# Reading an interface round by round: a minibinder against a thioesterase family protein

The target is a thioesterase family protein from Calditrichota bacterium, possibly one domain of it.

Target sequence: MNLYFRFLKLVLSLFFIKKKHPLDESVMQFRAWPLDCDYNMHVTNARYLSFMDLGRSHLIGQAGLIKKIHQNKFLPIATSVEISYFKEIKPFQRFHLHSRMIFWDEKYWYIRQEFKSGEKLHAVAMVRGLFVKGREKIPFQKIVDLVDETISTPEEPKTVTAWKALLDAKKVSKYQSKSLTD

Starting binder sequence: MFKLKFDLKKYLGIDLDGDYEPSPFEIVMVALYKIEEETGISIDKMSEEELPFRLFRAVVKMFASQ

Predicted starting complex, target first:
């Protein structure tokens, strides 16, 4: 079961994780196995998403936030994912997943994730999400303050600005389509 | 995966029908709640040396009970 091996790897890595600044990059190493691949001998798109889940969990753990999130009953929810693929990952290939918190506002956090092996860039992704407690949305600033109140969000990257515009355009299109059917 | 679905509802308030697949983070949170329930000791009071072993065991138990 791929979930079993992936969860065991995450749990074991948490034994040795040195706490770092929440804005510091998290790096996980993986090896692709034949079971991660389709019959074309490369890692499936669904597997990239599974690796990314592990990478974001490792980032939160490295930031020293797991106990704090647990104590406050906060829960992260990924709301949107964007990924661009450049070079295939083949069976038995070792690669690294880089994850980094790049921005947050009053509602959302944004994490950039990159799949690399040596000088090869396999994929680049961004994930938008939020934290909740029951039905209440919890700003990420409130969570990072539990570790260090001096930390503030970086300047908004151009990629985040562009992605917000795309996501906003999707909402307008949805309402226009609904209006036409009314 | 019925027992895991029950655990997600009990500990996280997630009430989904169908083929919901929990994230690694959700599984870790459930395991931490189970450790507190079984030991009566808050996670913040556990040593950094003890907690990883308890977490590993809890995760293995969760999958073994499926």
């Amino acid at each position: 079961m791929n979930l079993y091996f992936r969860f065991l790897k995450l749990v074991l890595s948490l034994f040795f994780i040195k706490k770092k600044h929440p804005l510091d990059e998290s790096v996980m190493q993986f090896r692709a196995w034949p079971l991660d691949c389709d019959y074309n001998m490369h890692v499936t798109n669904a597997r990239y998403l599974s690796f990314m889940d592990l990478g974001r969990s490792h980032l939160i753990g490295q930031a020293g936030l797991i106990k704090k999130i647990h104590q406050n009953k906060f829960l992260p929810i990924a709301t949107s994912v964007e990924i661009s693929y450049f070079k295939e990952i083949k069976p038995f290939q070792r690669f690294h997943l880089h994850s980094r918190m790049i921005f947050w506002d009053e509602k959302y956090w944004y994490i950039r994730q990159e799949f690399k092996s040596g000088e090869k860039l396999h994929a680049v992704a961004m994930v938008r999400g939020l934290f909740v407690k029951g039905r209440e949305k919890i700003p990420f600033q409130k969570i990072v303050d539990l570790v260090d109140e001096t930390i503030s969000t970086p300047e908004e990257p151009k990629t985040v600005t562009a992605w917000k515009a795309l996501l906003d355009a999707k909402k307008v299109s949805k309402y226009q389509s609904k209006s036409l059917t009314d | 995966m019925f027992k895991l679905k029950f655990d997600l509802k009990k500990y996280l308030g997630i009430d989904l029908d169908g083929d919901y697949e929990p994230s690694p983070f959700e599984i870790v949170m459930v395991a931490l709640y189970k450790i507190e329930e079984e030991t009566g000791i808050s996670i913040d009071k556990m040593s950094e040396e003890e907690l990883p072993f308890r977490l590993f065991r809890a995760v293995v138990k969760m999958f073994a009970s499926q």

Every structure here is computed, and so is every effect on binding; none of it has been tested in an experiment.

## Helices 2 and 3 of the binder

What happens if the starting design, our first parent sequence, takes four substitutions at once: Glu21Asp in a loop, Leu32Asn in helix 2, and Pro52Ser and Phe63Leu in helix 3? Predicted affinity is lower, so the parent sequence stays. In the parent, Leu32 rests on the target's His70, Pro52 on the target's Phe15, and Phe63 on Tyr4 and Phe7, while Glu21 has no lasting contact. The model can't place the variant reliably, so its new contacts can't be read, and nothing shows which substitution does the damage.

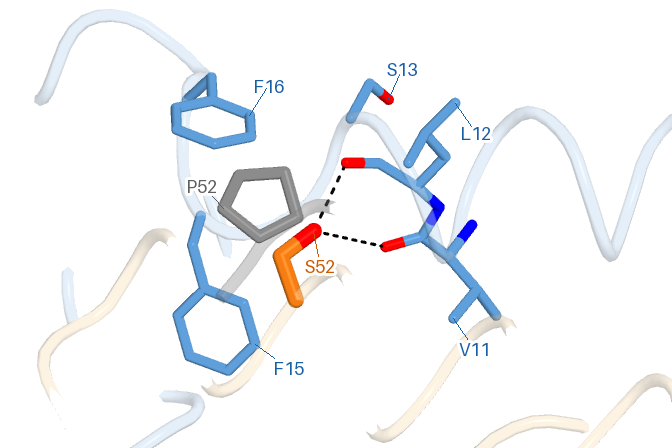
Close-up of Pro52Ser, with the old side chain in gray, the new one in orange, and the target's Val11, Leu12, Ser13, Phe15 and Phe16 in blue. In every panel, a dashed line is a polar contact in that particular model; only those that persist from model to model count as bonds in the text.

Next, how does the same parent sequence respond to Phe25Ala and Glu36Asp in helix 2 together with Leu55Thr in helix 3? This set is predicted to weaken binding severely, and it is dropped. Phe25 had been lying against Ile60, Ile69 and Pro76 of the target, Glu36 against His70, and Leu55 against Val11. Again the variant has no dependable placement. One likely factor is lost greasy bulk, since alanine is far smaller than phenylalanine, but the three changes aren't separated.

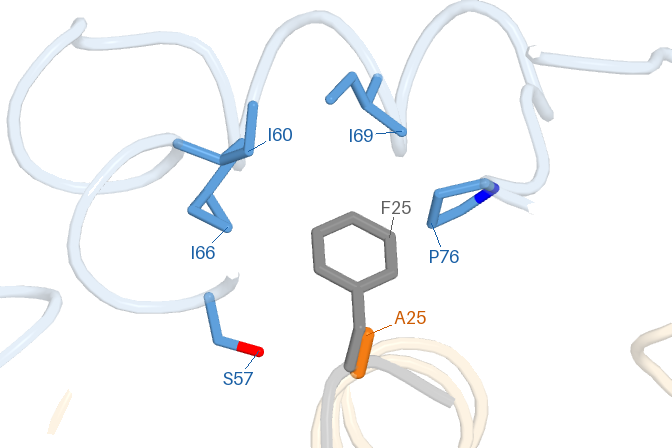
Close-up of Phe25Ala beside the target's Ser57, Ile60, Ile66, Ile69 and Pro76.

Could greasy side chains of other shapes serve better? Consider Ser23Met in the loop before helix 2, with Pro52Ile, Val60Leu and Phe63Ile in helix 3. Predicted binding is reduced, and the parent sequence is unchanged. Before the swap, Pro52 meets Phe15, Phe63 meets Tyr4 and Phe7, Val60 makes slight contact with Leu8, and Ser23 has no steady partner. All four newcomers are hydrophobic, yet the model loses confidence in the pose, and the known contacts don't explain why.

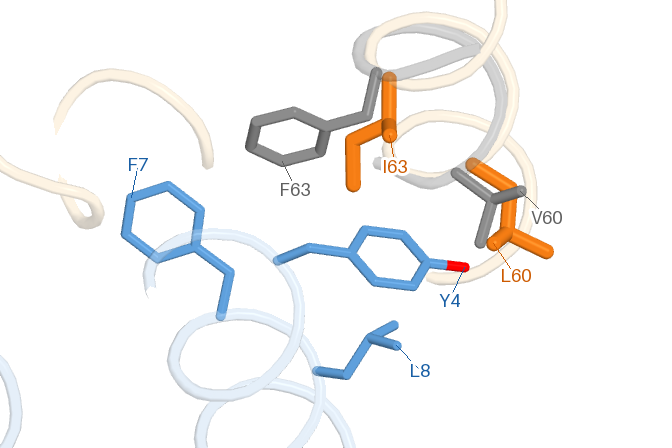
Close-up of Phe63Ile and Val60Leu, with the variant laid onto the earlier design's pose, near the target's Tyr4, Phe7 and Leu8.

## The start of helix 2

Now a single substitution: what does Pro24Phe do, at the start of helix 2? It is predicted to strengthen binding, and it becomes part of the new parent sequence. Pro24 already touched the target's Phe7, Asp53 and Leu54. Phe24 keeps all three, adds Leu3, and its backbone now hydrogen-bonds to Asp53. Nearby, the binder's Val28 gains contact with Leu14 and Pro52 with Phe16. Because nothing else changed, the gain belongs to this substitution, probably because a larger aromatic side chain covers more of a greasy surface.

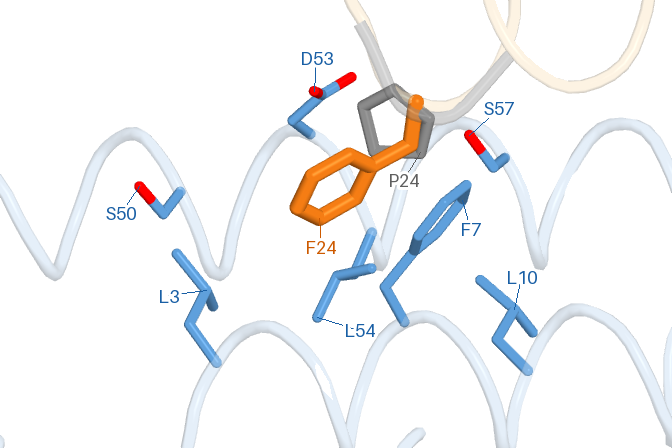
Close-up of Pro24Phe with the target's Leu3, Phe7, Leu10, Ser50, Asp53, Leu54 and Ser57.

With Phe24 in place, what follows from Leu12Ile in helix 1, Phe25Pro in helix 2, Ile43Val in a loop and Phe56Met in helix 3? The combination is predicted to be very harmful and goes no further. Phe25 was nestled among Ile60, Ile66, Ile69 and Pro76; Ile43 met Lys67 and His70; Phe56 met Leu8 and Leu12; Leu12 of the binder only grazed Leu75. No trustworthy pose remains. Proline is smaller than phenylalanine and lacks its aromatic ring, which may leave the isoleucines poorly covered, though the other changes could share the blame.

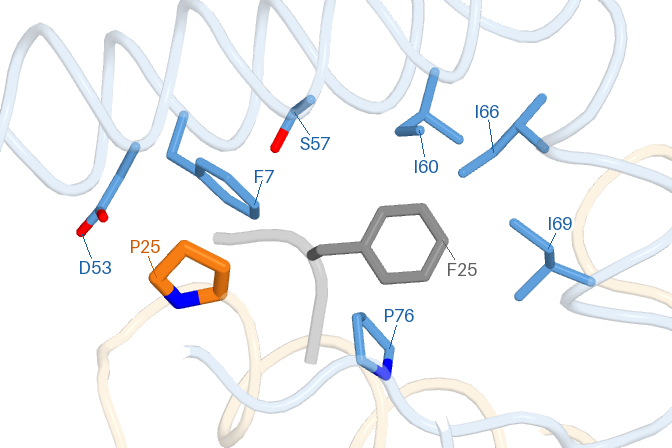
Close-up of Phe25Pro with the target's Phe7, Asp53, Ser57, Ile60, Ile66, Ile69 and Pro76.

Would a different ring do at position 24? Try Phe24His and Met29Tyr in helix 2, alongside Glu48Leu and Phe56Leu in helix 3. Predicted affinity is much lower, and the parent sequence holds. The contacts at stake are those of Phe24 with Leu3, Phe7, Asp53 and Leu54, of Met29 with Ile69 and His70, and of Phe56 with Leu8 and Leu12, plus a light touch from Glu48 on Phe15 and Phe16. The variant's arrangement is too uncertain to read. Histidine is more polar than phenylalanine, which may suit this greasy patch less well, but the test doesn't isolate it.

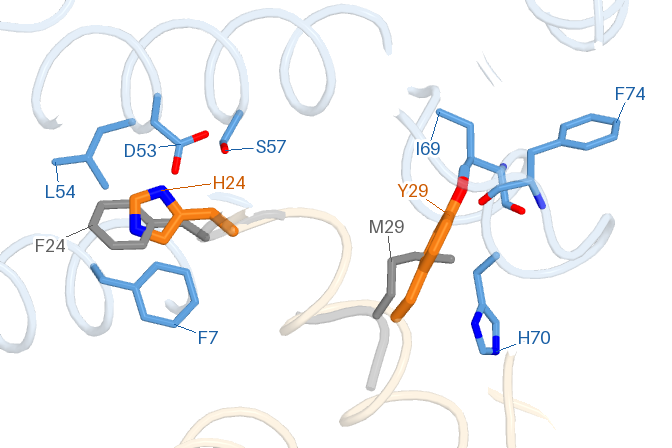
Close-up of Phe24His and Met29Tyr with the target's Phe7, Asp53, Leu54, Ser57, Ile69, His70 and Phe74.

And a charged side chain there? This round joins Ser23Lys, Phe24Lys, Glu26Thr and, in a loop further along, Asp44Thr. Binding is predicted to be far weaker, so none of the four is kept. Besides the contacts of Phe24, the parent sequence has a hydrogen bond from Asp44 to the target's Gln71, and minor touches from Ser23 on Asp53 and Glu26 on Leu75. The model offers no firm pose for the variant. Lysine's charge is probably a poor match for Phe7 and Leu54, even with the acidic Asp53 close by.

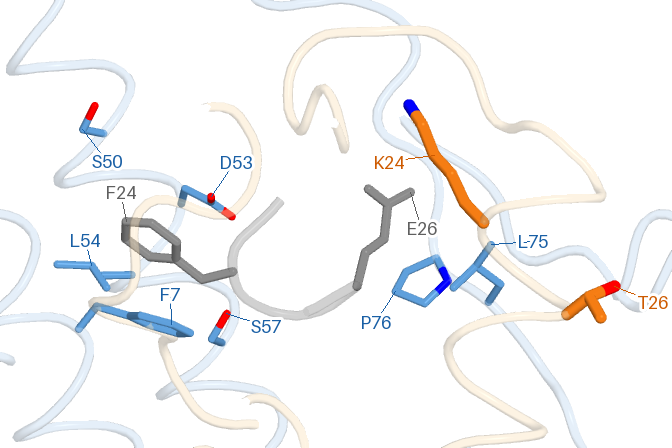
Close-up of Phe24Lys and Glu26Thr, with the variant laid onto the earlier design's pose, near the target's Phe7, Ser50, Asp53, Leu54, Ser57, Leu75 and Pro76.

## The start of helix 3 and its neighbors

What if the changes move to Gly18Pro in a loop and to Glu48Asp, Glu49Lys and Val60Met in helix 3? Together they are predicted to be helpful, and all four join the parent sequence. Asp48 now forms a salt bridge with the target's Lys67 and sits against Phe15, where Glu48 had only brushed Phe15 and Phe16. Lys49 lightly meets Phe16, and Met60 settles on Leu8, while the binder's Val59 loses Phe7. Position 18 touches nothing steadily before or after. The paired opposite charges at Asp48 and Lys67 are a plausible contributor, but the four changes share the credit.

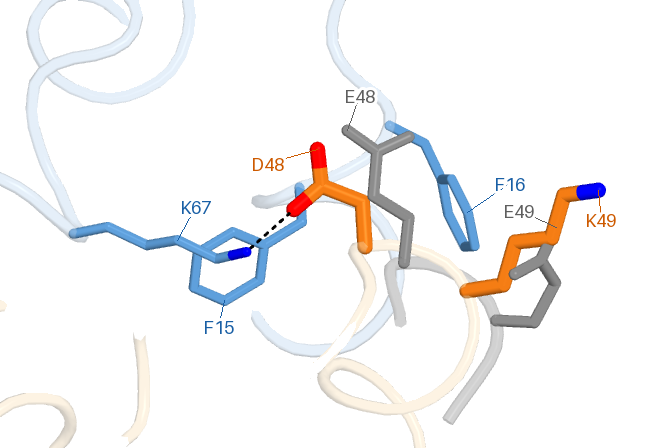
Close-up of Glu48Asp and Glu49Lys with the target's Phe15, Phe16 and Lys67.

Back in helix 2, can the neighboring aromatics be replaced together, as Phe24Met and Phe25Ser? Predicted binding is drastically reduced, and both phenylalanines stay. In this parent sequence Phe24 reaches Phe7, Leu10, Val11, Leu14, Leu54 and Ser57, with its backbone still bonded to Asp53, while Phe25 covers Ile60, Ile66, Ile69 and Pro76. No reliable pose survives the swap. Serine is small and polar, so it probably covers the isoleucines poorly; what methionine contributes can't be told from this pair.

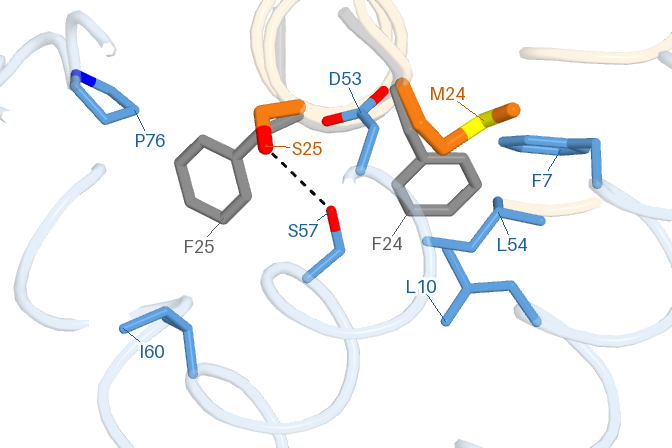
Close-up of Phe24Met and Phe25Ser with the target's Phe7, Leu10, Asp53, Leu54, Ser57, Ile60 and Pro76.

What about acidic side chains, with Phe25Glu in helix 2 and Met60Glu in helix 3, plus Ile43Thr in the loop between? Predicted affinity falls steeply, and the parent sequence is retained. Phe25 had its isoleucines and Pro76, Met60 had Leu8, and Ile43 had His70. The variant's contacts are unreadable for want of a confident structure. Negative charges set against hydrophobic residues are the likely trouble, although the set doesn't say which position matters most.

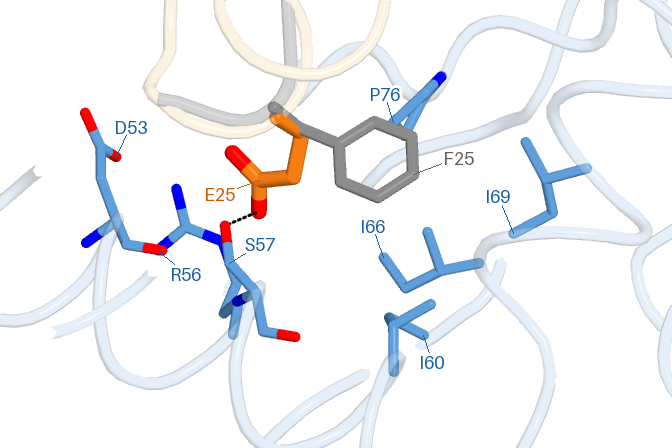
Close-up of Phe25Glu with the target's Asp53, Arg56, Ser57, Ile60, Ile66, Ile69 and Pro76.

## Helix 2 where it faces His70

Further along helix 2, what do Met29Leu and Tyr33His do, accompanied by Met62Leu in helix 3? The trio is predicted to improve binding, and it is carried forward. Leu29 keeps His70 but gives up Ile69, and His33 touches His70 more lightly than Tyr33 did. Leu62, like Met62, has no steady contact. Elsewhere, the binder's Ile14 gains Leu75, Phe25 gains Ser57, and Phe24 gains side-chain contact with Asp53 while losing Leu10, Val11 and Leu14. With contacts both won and lost, the interface doesn't clearly explain the gain.

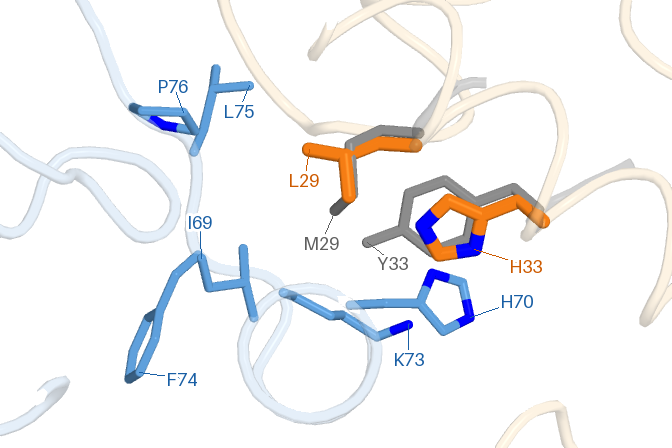
Close-up of Met29Leu and Tyr33His with the target's Ile69, His70, Lys73, Phe74, Leu75 and Pro76.

Does the helix accept a new distribution of bulk: Phe24Met, Val28Phe and Leu32Phe? It is predicted to be severely harmful, and the parent sequence remains. Phe24 had been holding Phe7, Asp53 and Leu54; Val28 fitted against Phe7 and Leu14; Leu32 lay on His70. The modeled complex is no longer dependable. Phenylalanine is much larger than valine and may be too big for position 28, but that is only one possibility among three changes.

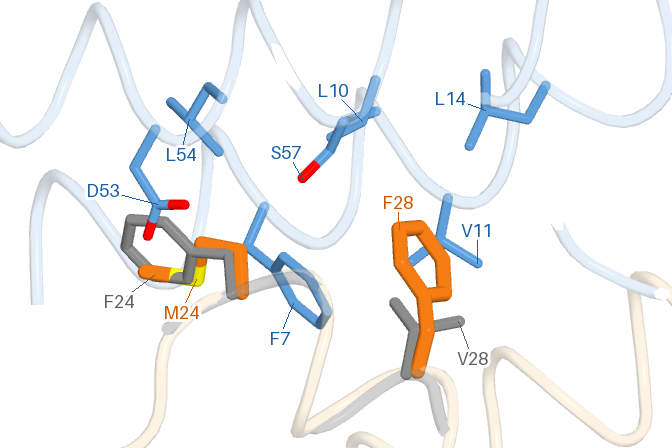
Close-up of Phe24Met and Val28Phe with the target's Phe7, Leu10, Val11, Leu14, Asp53, Leu54 and Ser57.

Between those positions, how do Glu26Phe and Ile27Met fare? Predicted binding is reduced, so Glu26 and Ile27 are kept. This time the pose is readable, and the direct partners are the same: residue 26 still meets Leu75 and residue 27 still meets Phe7. The binder's Ile14 loses Leu75, whereas its Phe63 gains Leu8. These modest shifts don't account for the drop with any certainty.

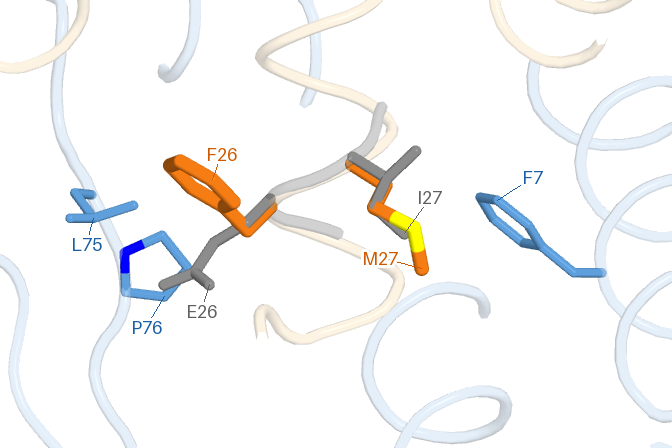
Close-up of Glu26Phe and Ile27Met with the target's Phe7, Leu75 and Pro76.

## Across helix 3 and back to helix 2

Pro52Ser and Phe63Leu appeared in the first round with two other substitutions; what do they do as a pair in the current parent sequence? They are predicted to strengthen binding, and both are adopted. Ser52 keeps Phe16 but loses Leu12 and Phe15. Leu63 keeps Tyr4 and Phe7 and adds Leu8, and the binder's Asp48 gains Phe16. One loss is the backbone hydrogen bond from the binder's Met46 to Lys67. Leucine still offers a greasy surface at position 63, which may help, but the pair isn't split. Nor can the earlier failure be pinned on these two.

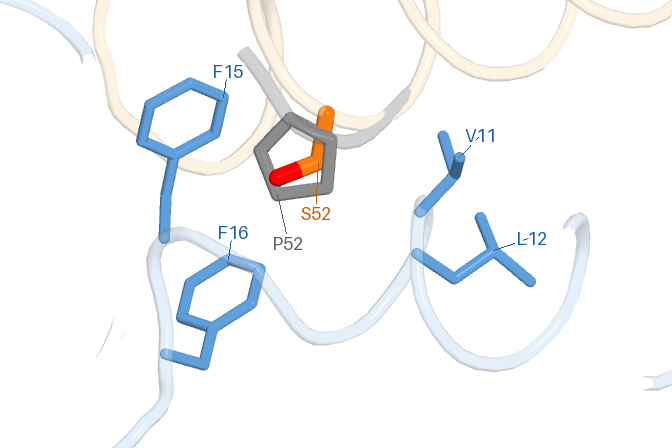
Close-up of Pro52Ser with the target's Val11, Leu12, Phe15 and Phe16.

Can a hydrogen bond stand in for an aromatic ring? Here Phe25Ser and Val28Ala in helix 2 are combined with Lys49Pro in helix 3. Predicted affinity is far lower, and the parent sequence stands. Ser25 does hydrogen-bond to the target's Ser57, but the contacts with Ile60, Ile66, Ile69 and Pro76 are gone. Ala28 barely reaches Phe7 and loses Leu14. Pro49 sits more firmly on Phe16, and the binder's Ser52 hydrogen-bonds to the backbone of Leu12. The smaller side chains at 25 and 28 probably cost more greasy contact than these additions return.

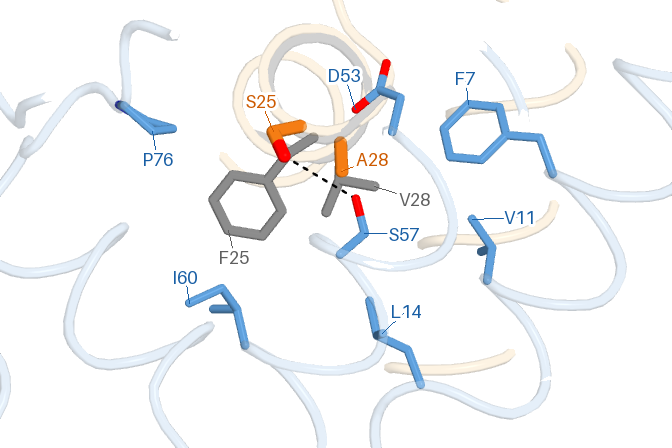
Close-up of Phe25Ser and Val28Ala with the target's Phe7, Val11, Leu14, Asp53, Ser57, Ile60 and Pro76.

How does the interface take Leu12Ser in helix 1, Glu36Gly in helix 2, Asp44Glu in a loop and Leu63Glu in helix 3? Binding is predicted to weaken, and the set is abandoned. Glu63 keeps Tyr4 but loses Phe7 and Leu8, and Gly36 gives up the hydrogen bond that Glu36 made to His70. Glu44 preserves the link to Gln71, and Ser12 still touches Leu75, with a new backbone-to-backbone hydrogen bond to Gly134. The binder's Tyr11 also finds new partners in Ile69, His70 and Lys73, while Ile14 loses Leu75 and His33 loses His70. A charge placed among greasy residues at position 63 is one likely cost.

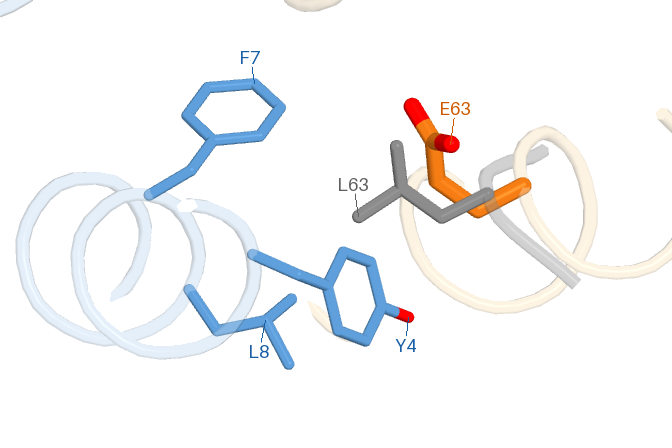
Close-up of Leu63Glu with the target's Tyr4, Phe7 and Leu8.

Must position 25 be aromatic? Phe25Met is tried with Phe53Leu, a helix 3 residue without steady target contact. Predicted binding is essentially unchanged, so the parent sequence is kept. Met25 retains Ser57, Ile60, Ile66 and Pro76, losing only Ile69, and Leu53 is as uninvolved as Phe53 was. Methionine is also large and hydrophobic, which probably lets it do much the same job.

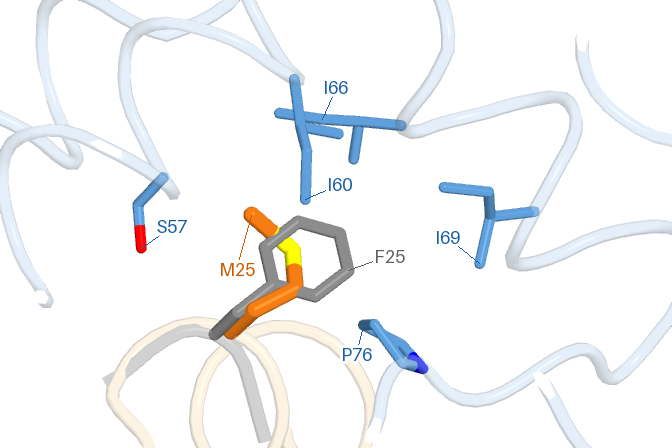
Close-up of Phe25Met with the target's Ser57, Ile60, Ile66, Ile69 and Pro76.

What becomes of the complex with Leu12Arg in helix 1, Phe24Met and Leu29Val in helix 2, and Leu51Glu in helix 3? The outcome is predicted to be very harmful, and the parent sequence is left as it was. Met24 keeps every listed partner of Phe24, including the backbone bond to Asp53, and Arg12 still meets Leu75 while gaining a backbone bond to Gly134. But Val29 trades His70 for Leu75 and Pro76, and Glu51 loses Phe15. The whole pose shifts: the binder's Phe2 picks up Leu3, Tyr4 and Phe7, while Ile14, Val28 and Leu32 lose Leu75, Leu14 and His70 respectively. Glutamate's charge is a poor match for Phe15, which may contribute.

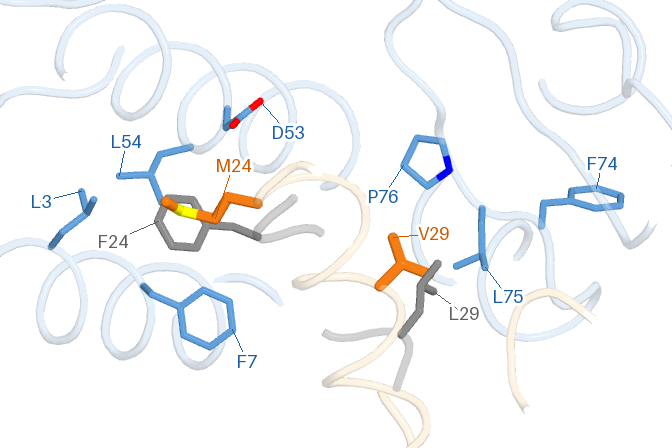
Close-up of Phe24Met and Leu29Val with the target's Leu3, Phe7, Asp53, Leu54, Phe74, Leu75 and Pro76.

The last parent sequence is therefore the best design overall, with predicted affinity far higher than the start. It carries Gly18Pro, Pro24Phe, Met29Leu, Tyr33His, Glu48Asp, Glu49Lys, Pro52Ser, Val60Met, Met62Leu and Phe63Leu.

Final binder sequence: MFKLKFDLKKYLGIDLDPDYEPSFFEIVLVALHKIEEETGISIDKMSDKELSFRLFRAVMKLLASQ

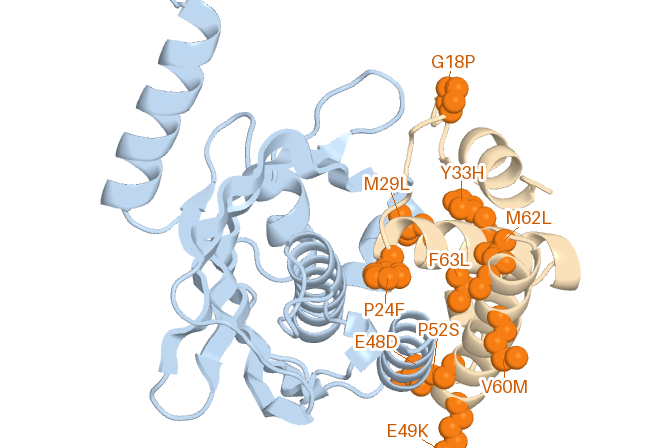
The whole final complex, with the target in pale blue, the binder in pale orange, and the side chains that differ from the start shown as orange spheres.

## What this target wants from a binder

The predictions favor a greasy face on helix 2. Phenylalanine at position 24 has the clearest support, because it was tested alone; histidine, lysine and methionine appear there only in losing groups. Position 25 favors a large hydrophobic side chain against Ile60, Ile66 and Pro76: phenylalanine serves, methionine looks equivalent, and every group with alanine, proline, serine or glutamate there fares far worse. Valine at 28 is the safe choice, since both larger and smaller replacements sit in losing sets.

On helix 3, leucine at 63 and methionine at 60 suit the patch around Leu8, while glutamate at either is best avoided, with the caution that it was never tested alone. Aspartate at 48 can pair with Lys67, and serine at 52 is acceptable in the final setting. Around His70 and Gln71, leucine at 29, glutamate at 36 and aspartate at 44 are sensible to keep, though their individual worth is unproven. Above all, the predictions favor covering the target's hydrophobic surface first, and placing charge where it has an opposite partner.